# Tuning an antibody Fv against NEQ431, mutation by mutation

The target, UPF0215 protein NEQ431 from Nanoarchaeum equitans: MKKFARFIGIDDGYFVRNVHKKTKLIGAITKHTILDGVLSREITIDGDDVSEKIIDMIKNSNHYYQIRGIILYGITFAGFNIADVELIYKNLGLPIIIVMERPPKDIFYKAIEKYKPNGIELIKKAGPIYKTKTPFGYTYYQVYGIDKDTASNIINNLAIVSKIPEPARVAHMIARGVTKGDSSKPRAGGDSNPGPAG

The starting Fv: VH: QVQLQESGPGLVKPSETLSLTCTVSGGSITDYYVHWVRQAPGKGLEWLGYIYYTGDTEYNTPFTSRLTISVDTSKNQFSLKLSSVTAADTAVYYCARDEETREYGSGWIFEGRFLYWGQGTLVTVSS VL: EIVLTQSPDFQSVTPKEKVTITCRASQSIGSFIHWYQQKPDQSPKLLIKHASESKSGIPSRFSGSGSGTDFTLTINSLEAEDAATYYCQQANSWPYTFGQGTKLEIK

Folding the sequences together gives this model.
Amino acid sequence: MKKFARFIGIDDGYFVRNVHKKTKLIGAITKHTILDGVLSREITIDGDDVSEKIIDMIKNSNHYYQIRGIILYGITFAGFNIADVELIYKNLGLPIIIVMERPPKDIFYKAIEKYKPNGIELIKKAGPIYKTKTPFGYTYYQVYGIDKDTASNIINNLAIVSKIPEPARVAHMIARGVTKGDSSKPRAGGDSNPGPAG
Amino acid sequence: QVQLQESGPGLVKPSETLSLTCTVSGGSITDYYVHWVRQAPGKGLEWLGYIYYTGDTEYNTPFTSRLTISVDTSKNQFSLKLSSVTAADTAVYYCARDEETREYGSGWIFEGRFLYWGQGTLVTVSS
Amino acid sequence: EIVLTQSPDFQSVTPKEKVTITCRASQSIGSFIHWYQQKPDQSPKLLIKHASESKSGIPSRFSGSGSGTDFTLTINSLEAEDAATYYCQQANSWPYTFGQGTKLEIK
Repeated sequence: MKKFARFIGIDDGYFVRNVHKKTKLIGAITKHTILDGVLSREITIDGDDVSEKIIDMIKNSNHYYQIRGIILYGITFAGFNIADVELIYKNLGLPIIIVMERPPKDIFYKAIEKYKPNGIELIKKAGPIYKTKTPFGYTYYQVYGIDKDTASNIINNLAIVSKIPEPARVAHMIARGVTKGDSSKPRAGGDSNPGPAG
Repeated sequence: QVQLQESGPGLVKPSETLSLTCTVSGGSITDYYVHWVRQAPGKGLEWLGYIYYTGDTEYNTPFTSRLTISVDTSKNQFSLKLSSVTAADTAVYYCARDEETREYGSGWIFEGRFLYWGQGTLVTVSS
Repeated sequence: EIVLTQSPDFQSVTPKEKVTITCRASQSIGSFIHWYQQKPDQSPKLLIKHASESKSGIPSRFSGSGSGTDFTLTINSLEAEDAATYYCQQANSWPYTFGQGTKLEIK
């Protein structure tokens, strides 16, 4: 991967169920690891609109033809708004890497079955979960439109302060900052973790 | 500072309903889950169930017909009711707090780690 | 339901010894296991999360390892204050379950 390639990292903001109907969707565009642009949309909490919002946000940006890949911070957004990686790839022609700190538990899949049963197909489209060793621990990832070894190199080139690549880490920080007023997350367990803690 | 405190009667007659309340302070109610865990005298720990501020719950299988866990969001209070009790339900009852995490996107990702515990309250089931 | 079997049930130990407690799961749970210490008349205290990650403030003599079905908690130079009952707990699947406990006493 070229050192100066642009990637967009995507994450959603803070929300409170039964209070908020929508939250922010943030795209952070980096040139390598340096922030080069920020895009935003709104998405529906537990809705079905995240894929279309990702497509719209990127396709209608001034950065579209410079972006070489999409880094999703997880496959779920705003609760159970689940990204359709096939639809996104078909519309944008961009490889997709889904990153996460840990593989999902059985409980995650049970929650999807209970609260968003039609989301199981979308999760299956994202394929198997791989892991790659970074200086900050293991990063777990899925790929669409790119092979796992190329994606592993991209993750390692972009993971400079945590095991989560900078585009996704910065998207997370911006999303929390604009929705909760502070990108920092109170220390929940008294533990030092090099990954993004929110 | 996070604190949990269980309260309720220490003595319950057989066949009646055990009723406990957990009052939680510290942090936003939307950022954590409350679990109930019990420990019979001289025995190990047994998870009973959890609740989120939305009212969402899961119960351990043996208790699904007898257990109700509820929340009063205006008071930061979480309640446990266990009906038709027997001597086998004599235990120290704990509430414990689990933090919501978004490590797998923004979905519900339970850590399942009980970071903060109440002191526990002994409930004895006896005639 | 996932059964966790700890070994040993009980161990009498001398200060400065290395102590190893095992926990075996009836099916794979990845690394979604936590370890607790419970002293008499006290609530449990989280020591290790996710098999091997120490909670902040826990003495470095405590460590955890394993994945899948076989896990260990190690105390690398036992101190008198470590006399307690230790529990493993899986967090992969409903219902959450605990091991039966391992009681350590000082000789």

At the site, VH CDR-H3 lies across several target loops. VH Y104 sits against target I75, M100, P104 and F108, while VH S106 hydrogen-bonds to target D12. VL mainly meets the stretch from target R102 to I107, and VH CDR-H1 and CDR-H2 reach target V16, R17, K114, Y115 and K180.

Binder residues carry a VH or VL label, which matters because VH and the target each have an R102. Numbering runs sequentially along each chain and follows no antibody scheme. Every structure and every verdict on binding here comes from computational prediction, with nothing measured.

## Round 1: VH R102S

This CDR-H3 mutation ranks about level with the start, so it is not kept. The arginine only grazes target Y73, and serine only grazes target E101. In this pose, the long side chain seems to contribute little that could be lost.

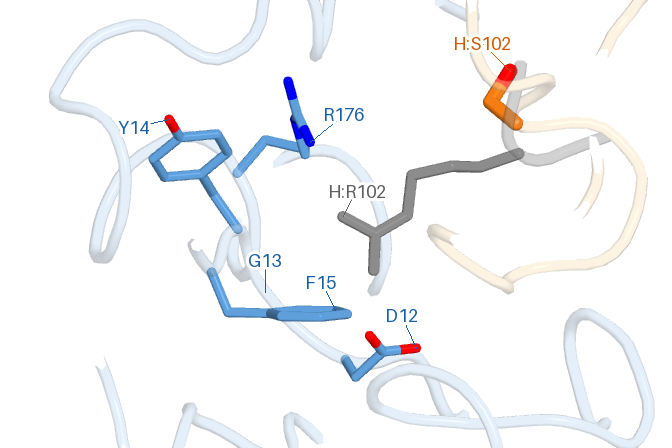
VH R102S, with the old side chain in gray, the new one in orange, and target D12, G13, Y14, F15 and R176 in blue. The close-ups each come from a single predicted structure, whose polar contacts are dashed; only those that persist from model to model count as bonds in the text.

## Round 2: VH R102Y

Tyrosine at the same position is a large predicted loss. It rests against target R102 and hydrogen-bonds to it, but the Fv shifts, and VH Y104 loses target I75, M100 and its backbone bond to T76. The I75 and M100 contacts also go in round 1 without penalty, so they cannot be the whole explanation. A rigid ring may simply fit here less easily than a small or flexible side chain.

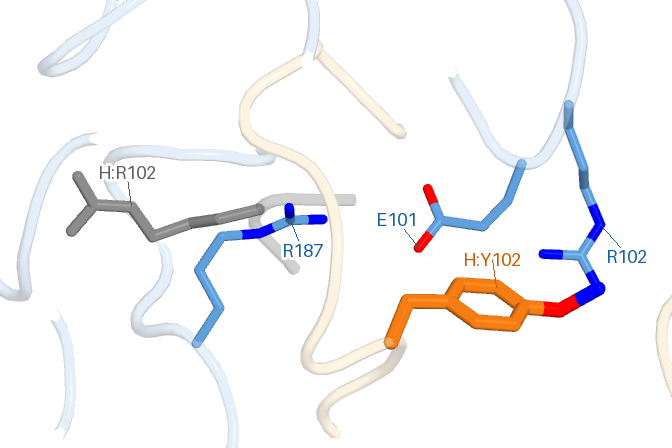
VH R102Y near target E101, R102 and R187, with the old binder laid onto the new pose.

## Round 3: VH T54H

Histidine in CDR-H2 ranks worse than the start. It leans on target N18, which threonine hardly reaches, but the pose moves and VH T30 leaves target V16. The extra bulk may buy a local contact at the expense of the wider fit.

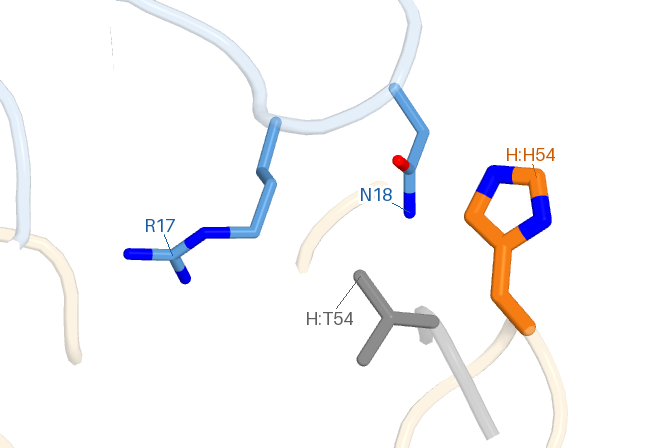
VH T54H beside target R17 and N18.

## Round 4: VL F32Y

Adding a hydroxyl to this CDR-L1 ring gives a predicted gain, making it the best design so far. The ring still lies against target R102 and K105, and now also hydrogen-bonds to the backbone of target P103. Adding a polar bond while preserving the aromatic contact is the likely benefit, although CDR-H3 contacts rearrange too.

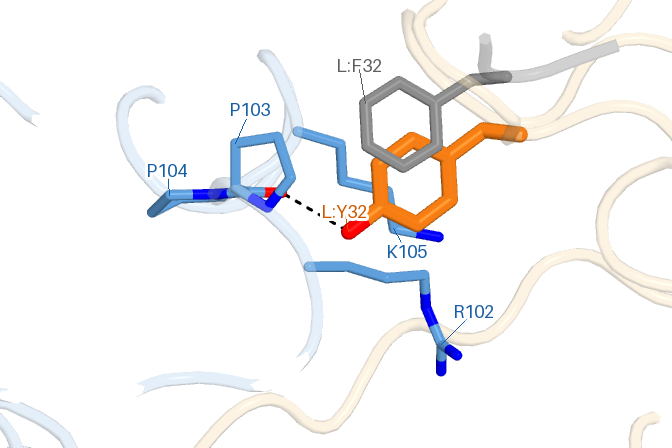
VL F32Y with target R102, P103, P104 and K105.

## Round 5: VL W94L

Against the VL F32Y design, this CDR-L3 mutation ranks worse. Both side chains touch target I107, but leucine offers less surface and may brace the Fv less well. As the pose shifts, VH Y53 loses its hydrogen bond to the backbone of target R17.

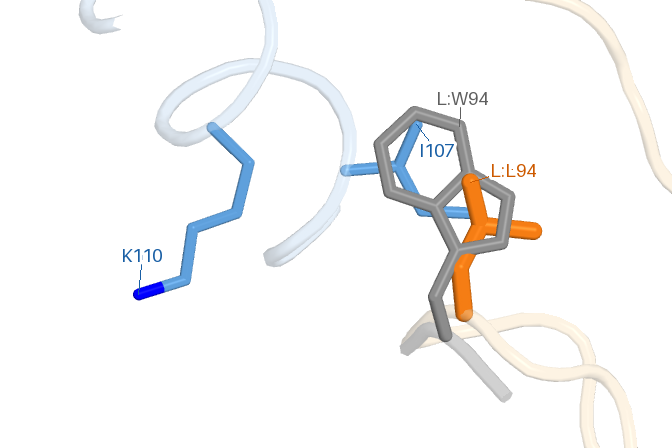
VL W94L near target I107 and K110.

## Round 6: VH T54P

Proline brings a predicted loss and is dropped. Like threonine, it merely brushes target N18, yet neighboring VH Y53 gives up its bond to target R17, and VH T30 comes off target V16. Proline's constrained backbone may reshape the loop. Taken with histidine, this suggests that threonine helps by leaving its surroundings undisturbed.

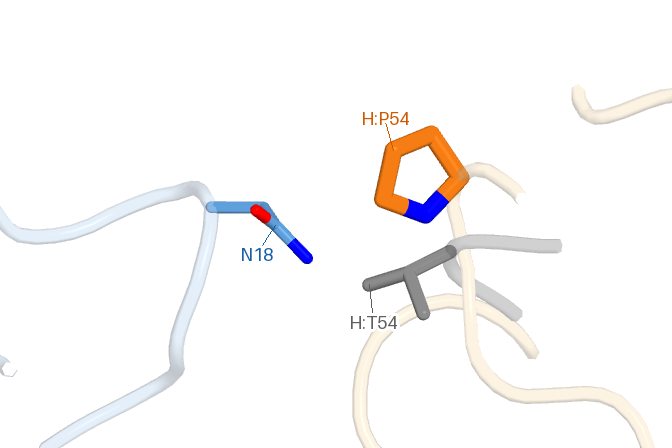
VH T54P next to target N18.

## Round 7: VL A91S

Serine in CDR-L3 ranks better and joins VL F32Y in the best design so far. Local contacts do not explain this: alanine's backbone hydrogen bond to target K105 gives way to faint contact with target K105 and I107. The benefit may come from the shifted pose, in which VH R102 forms a salt bridge with target D11 and VH Y104 regains its backbone bond to target T76.

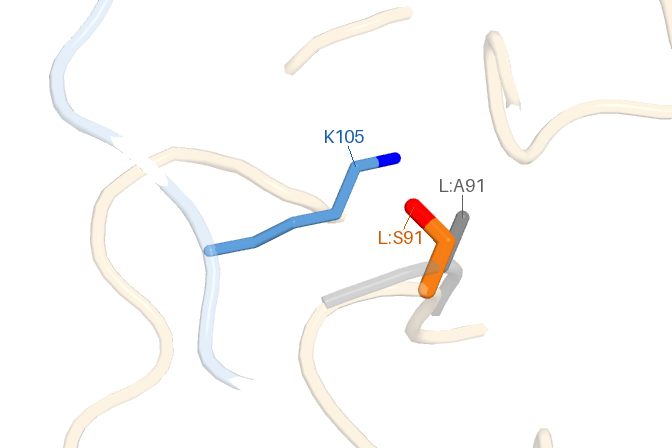
VL A91S beside target K105.

## Round 8: VH R113N and VL K55Y

The pair leaves the ranking essentially unchanged, and neither is carried forward. In CDR-H3, asparagine gives up arginine's salt bridge to target D191 and finds no lasting partner. In CDR-L2, lysine skims target G190 and D191, whereas tyrosine skims target N193. Either the bridge is worth little or other changes offset its loss.

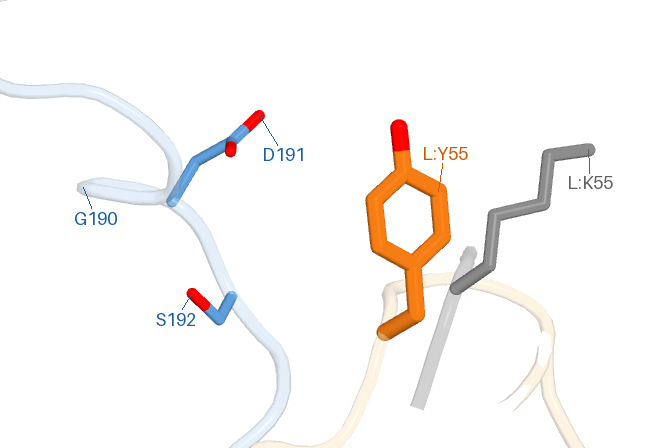
VL K55Y near target G190, D191 and S192.

## Round 9: VH R113H and VL H50D

These mutations roughly tie with the best design so far, which stays in place. VH H113 also lacks the bridge to target D191. In CDR-L2, aspartate replaces histidine's hydrogen bond and close contact with target R102 by a salt bridge. Meanwhile, VH E103 loses its own bridge to that arginine, so one acid may just be substituting for another.

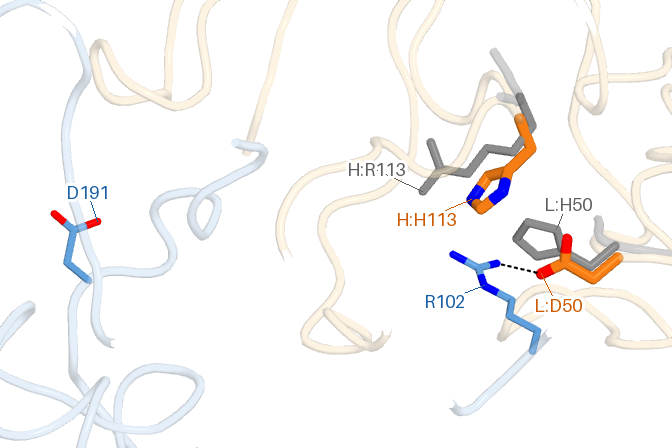
VL H50D and VH R113H with target R102 and D191.

## Round 10: VH Y104Q and VL K55H

There is no clear predicted gain or loss, so the round 7 design stands. Glutamine retains tyrosine's contacts with target M100 and P104, but loses target I75 and F108 and the bonds to T76 and Q142. It bonds to the backbone of target R102 instead. VL H55 settles against target A188, replacing lysine's light touch on G190 and D191. The ring at VH 104 looks replaceable, though the histidine could be masking a cost.

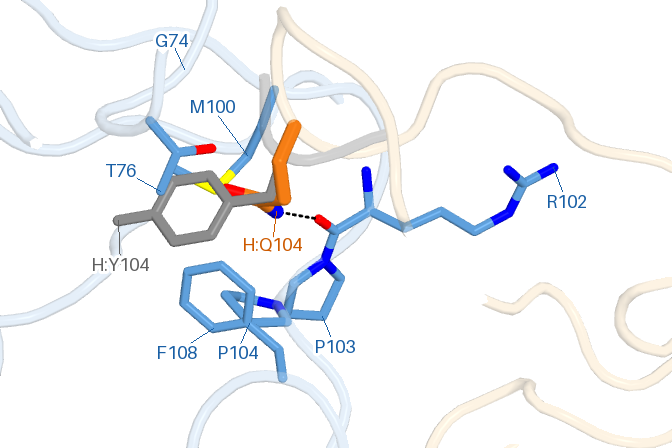
VH Y104Q among target G74, T76, M100, R102, P103, P104 and F108.

## Round 11: VH R102K and VH R113Y

Together these CDR-H3 mutations yield a predicted gain, and both are kept. VH R102 pairs with target D11 and touches H172. Lysine nestles against target D11, Y73 and H172 and forms salt bridges with D11 and D12. VH Y113 loses the bridge to target D191 and has no stable contact.

Lysine's compact charged tip plausibly suits the adjacent carboxylates better than arginine's broad one. Neither mutation is tested alone, however, so the credit belongs to the pair.

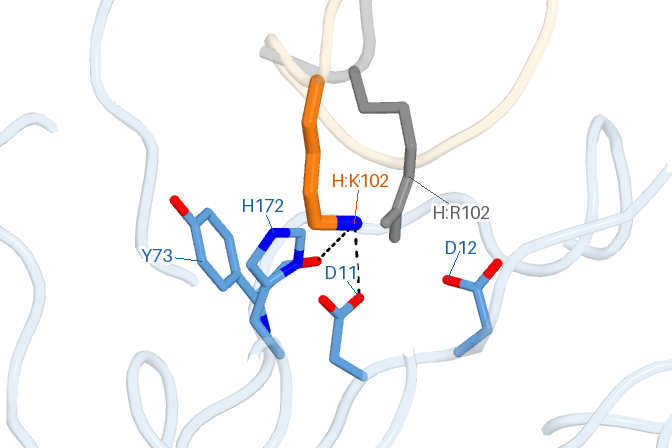
VH R102K with target D11, D12, Y73 and H172.

## Round 12: VH G107W

Tryptophan in CDR-H3 ranks worse than the round 11 design. Glycine scarcely meets target F15 and R17, while tryptophan spreads over target G74, T76, M100, P103, P104 and F108 and makes a backbone bond to T76. Part of that surface already serves VH Y104, so the new ring probably competes for occupied space. The Fv shifts, breaking hydrogen bonds from VH T30 to target Y14 and from VH D56 to target Y115.

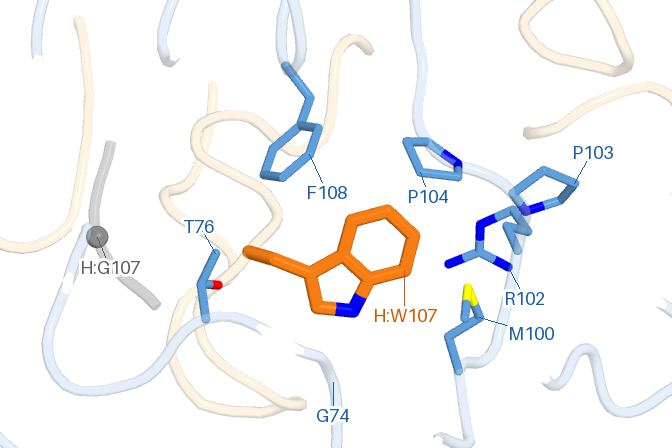
VH G107W among target G74, T76, M100, R102, P103, P104 and F108, with the old binder laid onto the new pose.

## Round 13: VL W94V

Valine ranks far worse than the best design so far. It still touches target I107, but the pose changes, and VH T30, D31 and Y53 lose their contacts with target Y14, K180 and V16, respectively. As with leucine, a smaller hydrophobic side chain seems unable to hold the Fv in place as the broad indole does.

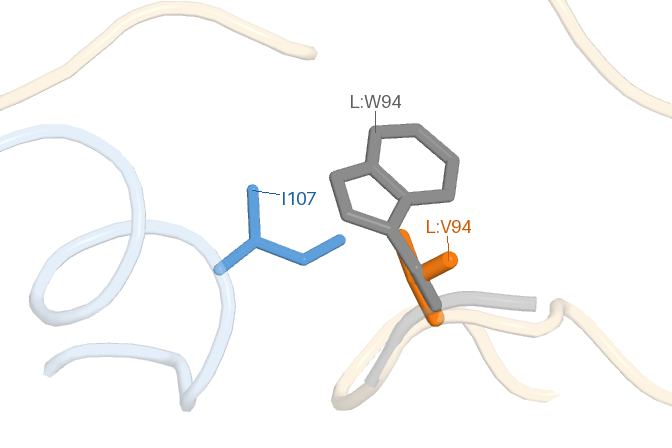
VL W94V against target I107.

## Round 14: VH T30M

Methionine in CDR-H1 is a predicted loss and is not kept. It preserves contact with target V16 but lacks threonine's hydroxyl, and the hydrogen bond to target Y14 disappears. Salt bridges from VH D31 to target K180 and from VH E58 to target K114 also go. These polar losses probably outweigh the new CDR-H3 contacts that appear.

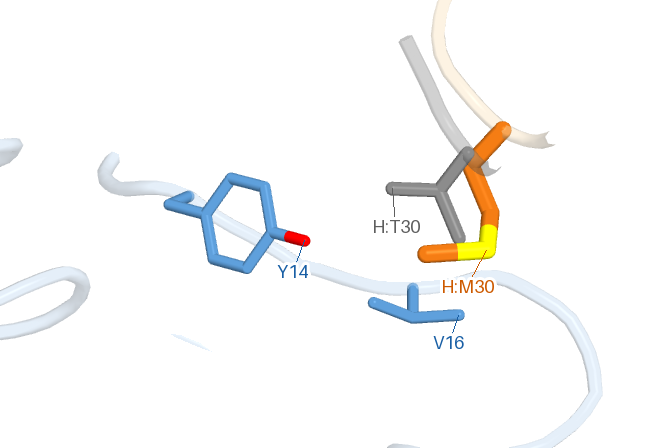
VH T30M beside target Y14 and V16.

## The best design overall

The round 11 design, carrying VL F32Y, VL A91S, VH R102K and VH R113Y, ranks far better than the start, and its interface is predicted with confidence.

Its sequence: VH: QVQLQESGPGLVKPSETLSLTCTVSGGSITDYYVHWVRQAPGKGLEWLGYIYYTGDTEYNTPFTSRLTISVDTSKNQFSLKLSSVTAADTAVYYCARDEETKEYGSGWIFEGYFLYWGQGTLVTVSS VL: EIVLTQSPDFQSVTPKEKVTITCRASQSIGSYIHWYQQKPDQSPKLLIKHASESKSGIPSRFSGSGSGTDFTLTINSLEAEDAATYYCQQSNSWPYTFGQGTKLEIK

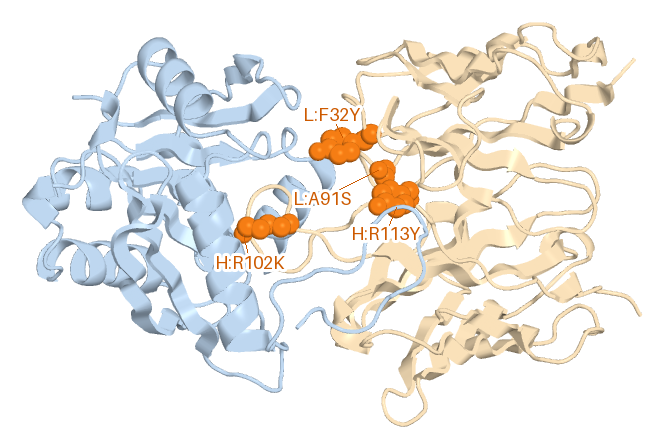
The whole final complex, with the target in pale blue, the binder in pale orange, and side chains that differ from the start as orange spheres.

## What this target wants from a binder

Along target R102 to I107, the predictions favor aromatic side chains: tyrosine at VL 32, which can bond to the target backbone, and tryptophan at VL 94 against target I107. Serine is preferred to alanine at VL 91, perhaps through its effect on the pose.

In CDR-H3, they favor lysine at VH 102 facing target D11 and D12, in combination with tyrosine at VH 113. A salt bridge from VH 113 to target D191 appears dispensable. VH Y104 covers target M100, P104 and F108, although glutamine is tolerated alongside VL K55H. VH S106, W108 and F110 and VL N92 also carry the modelled interface, but their alternatives are untested.

The predictions also favor keeping threonine at VH 30 and VH 54 and glycine at VH 107. They argue against tyrosine at VH 102, tryptophan at VH 107, histidine or proline at VH 54, methionine at VH 30, and smaller aliphatic residues at VL 94. On this surface, a larger side chain can add contacts of its own and still lower the ranking, so check what the rest of the Fv gives up to accommodate it.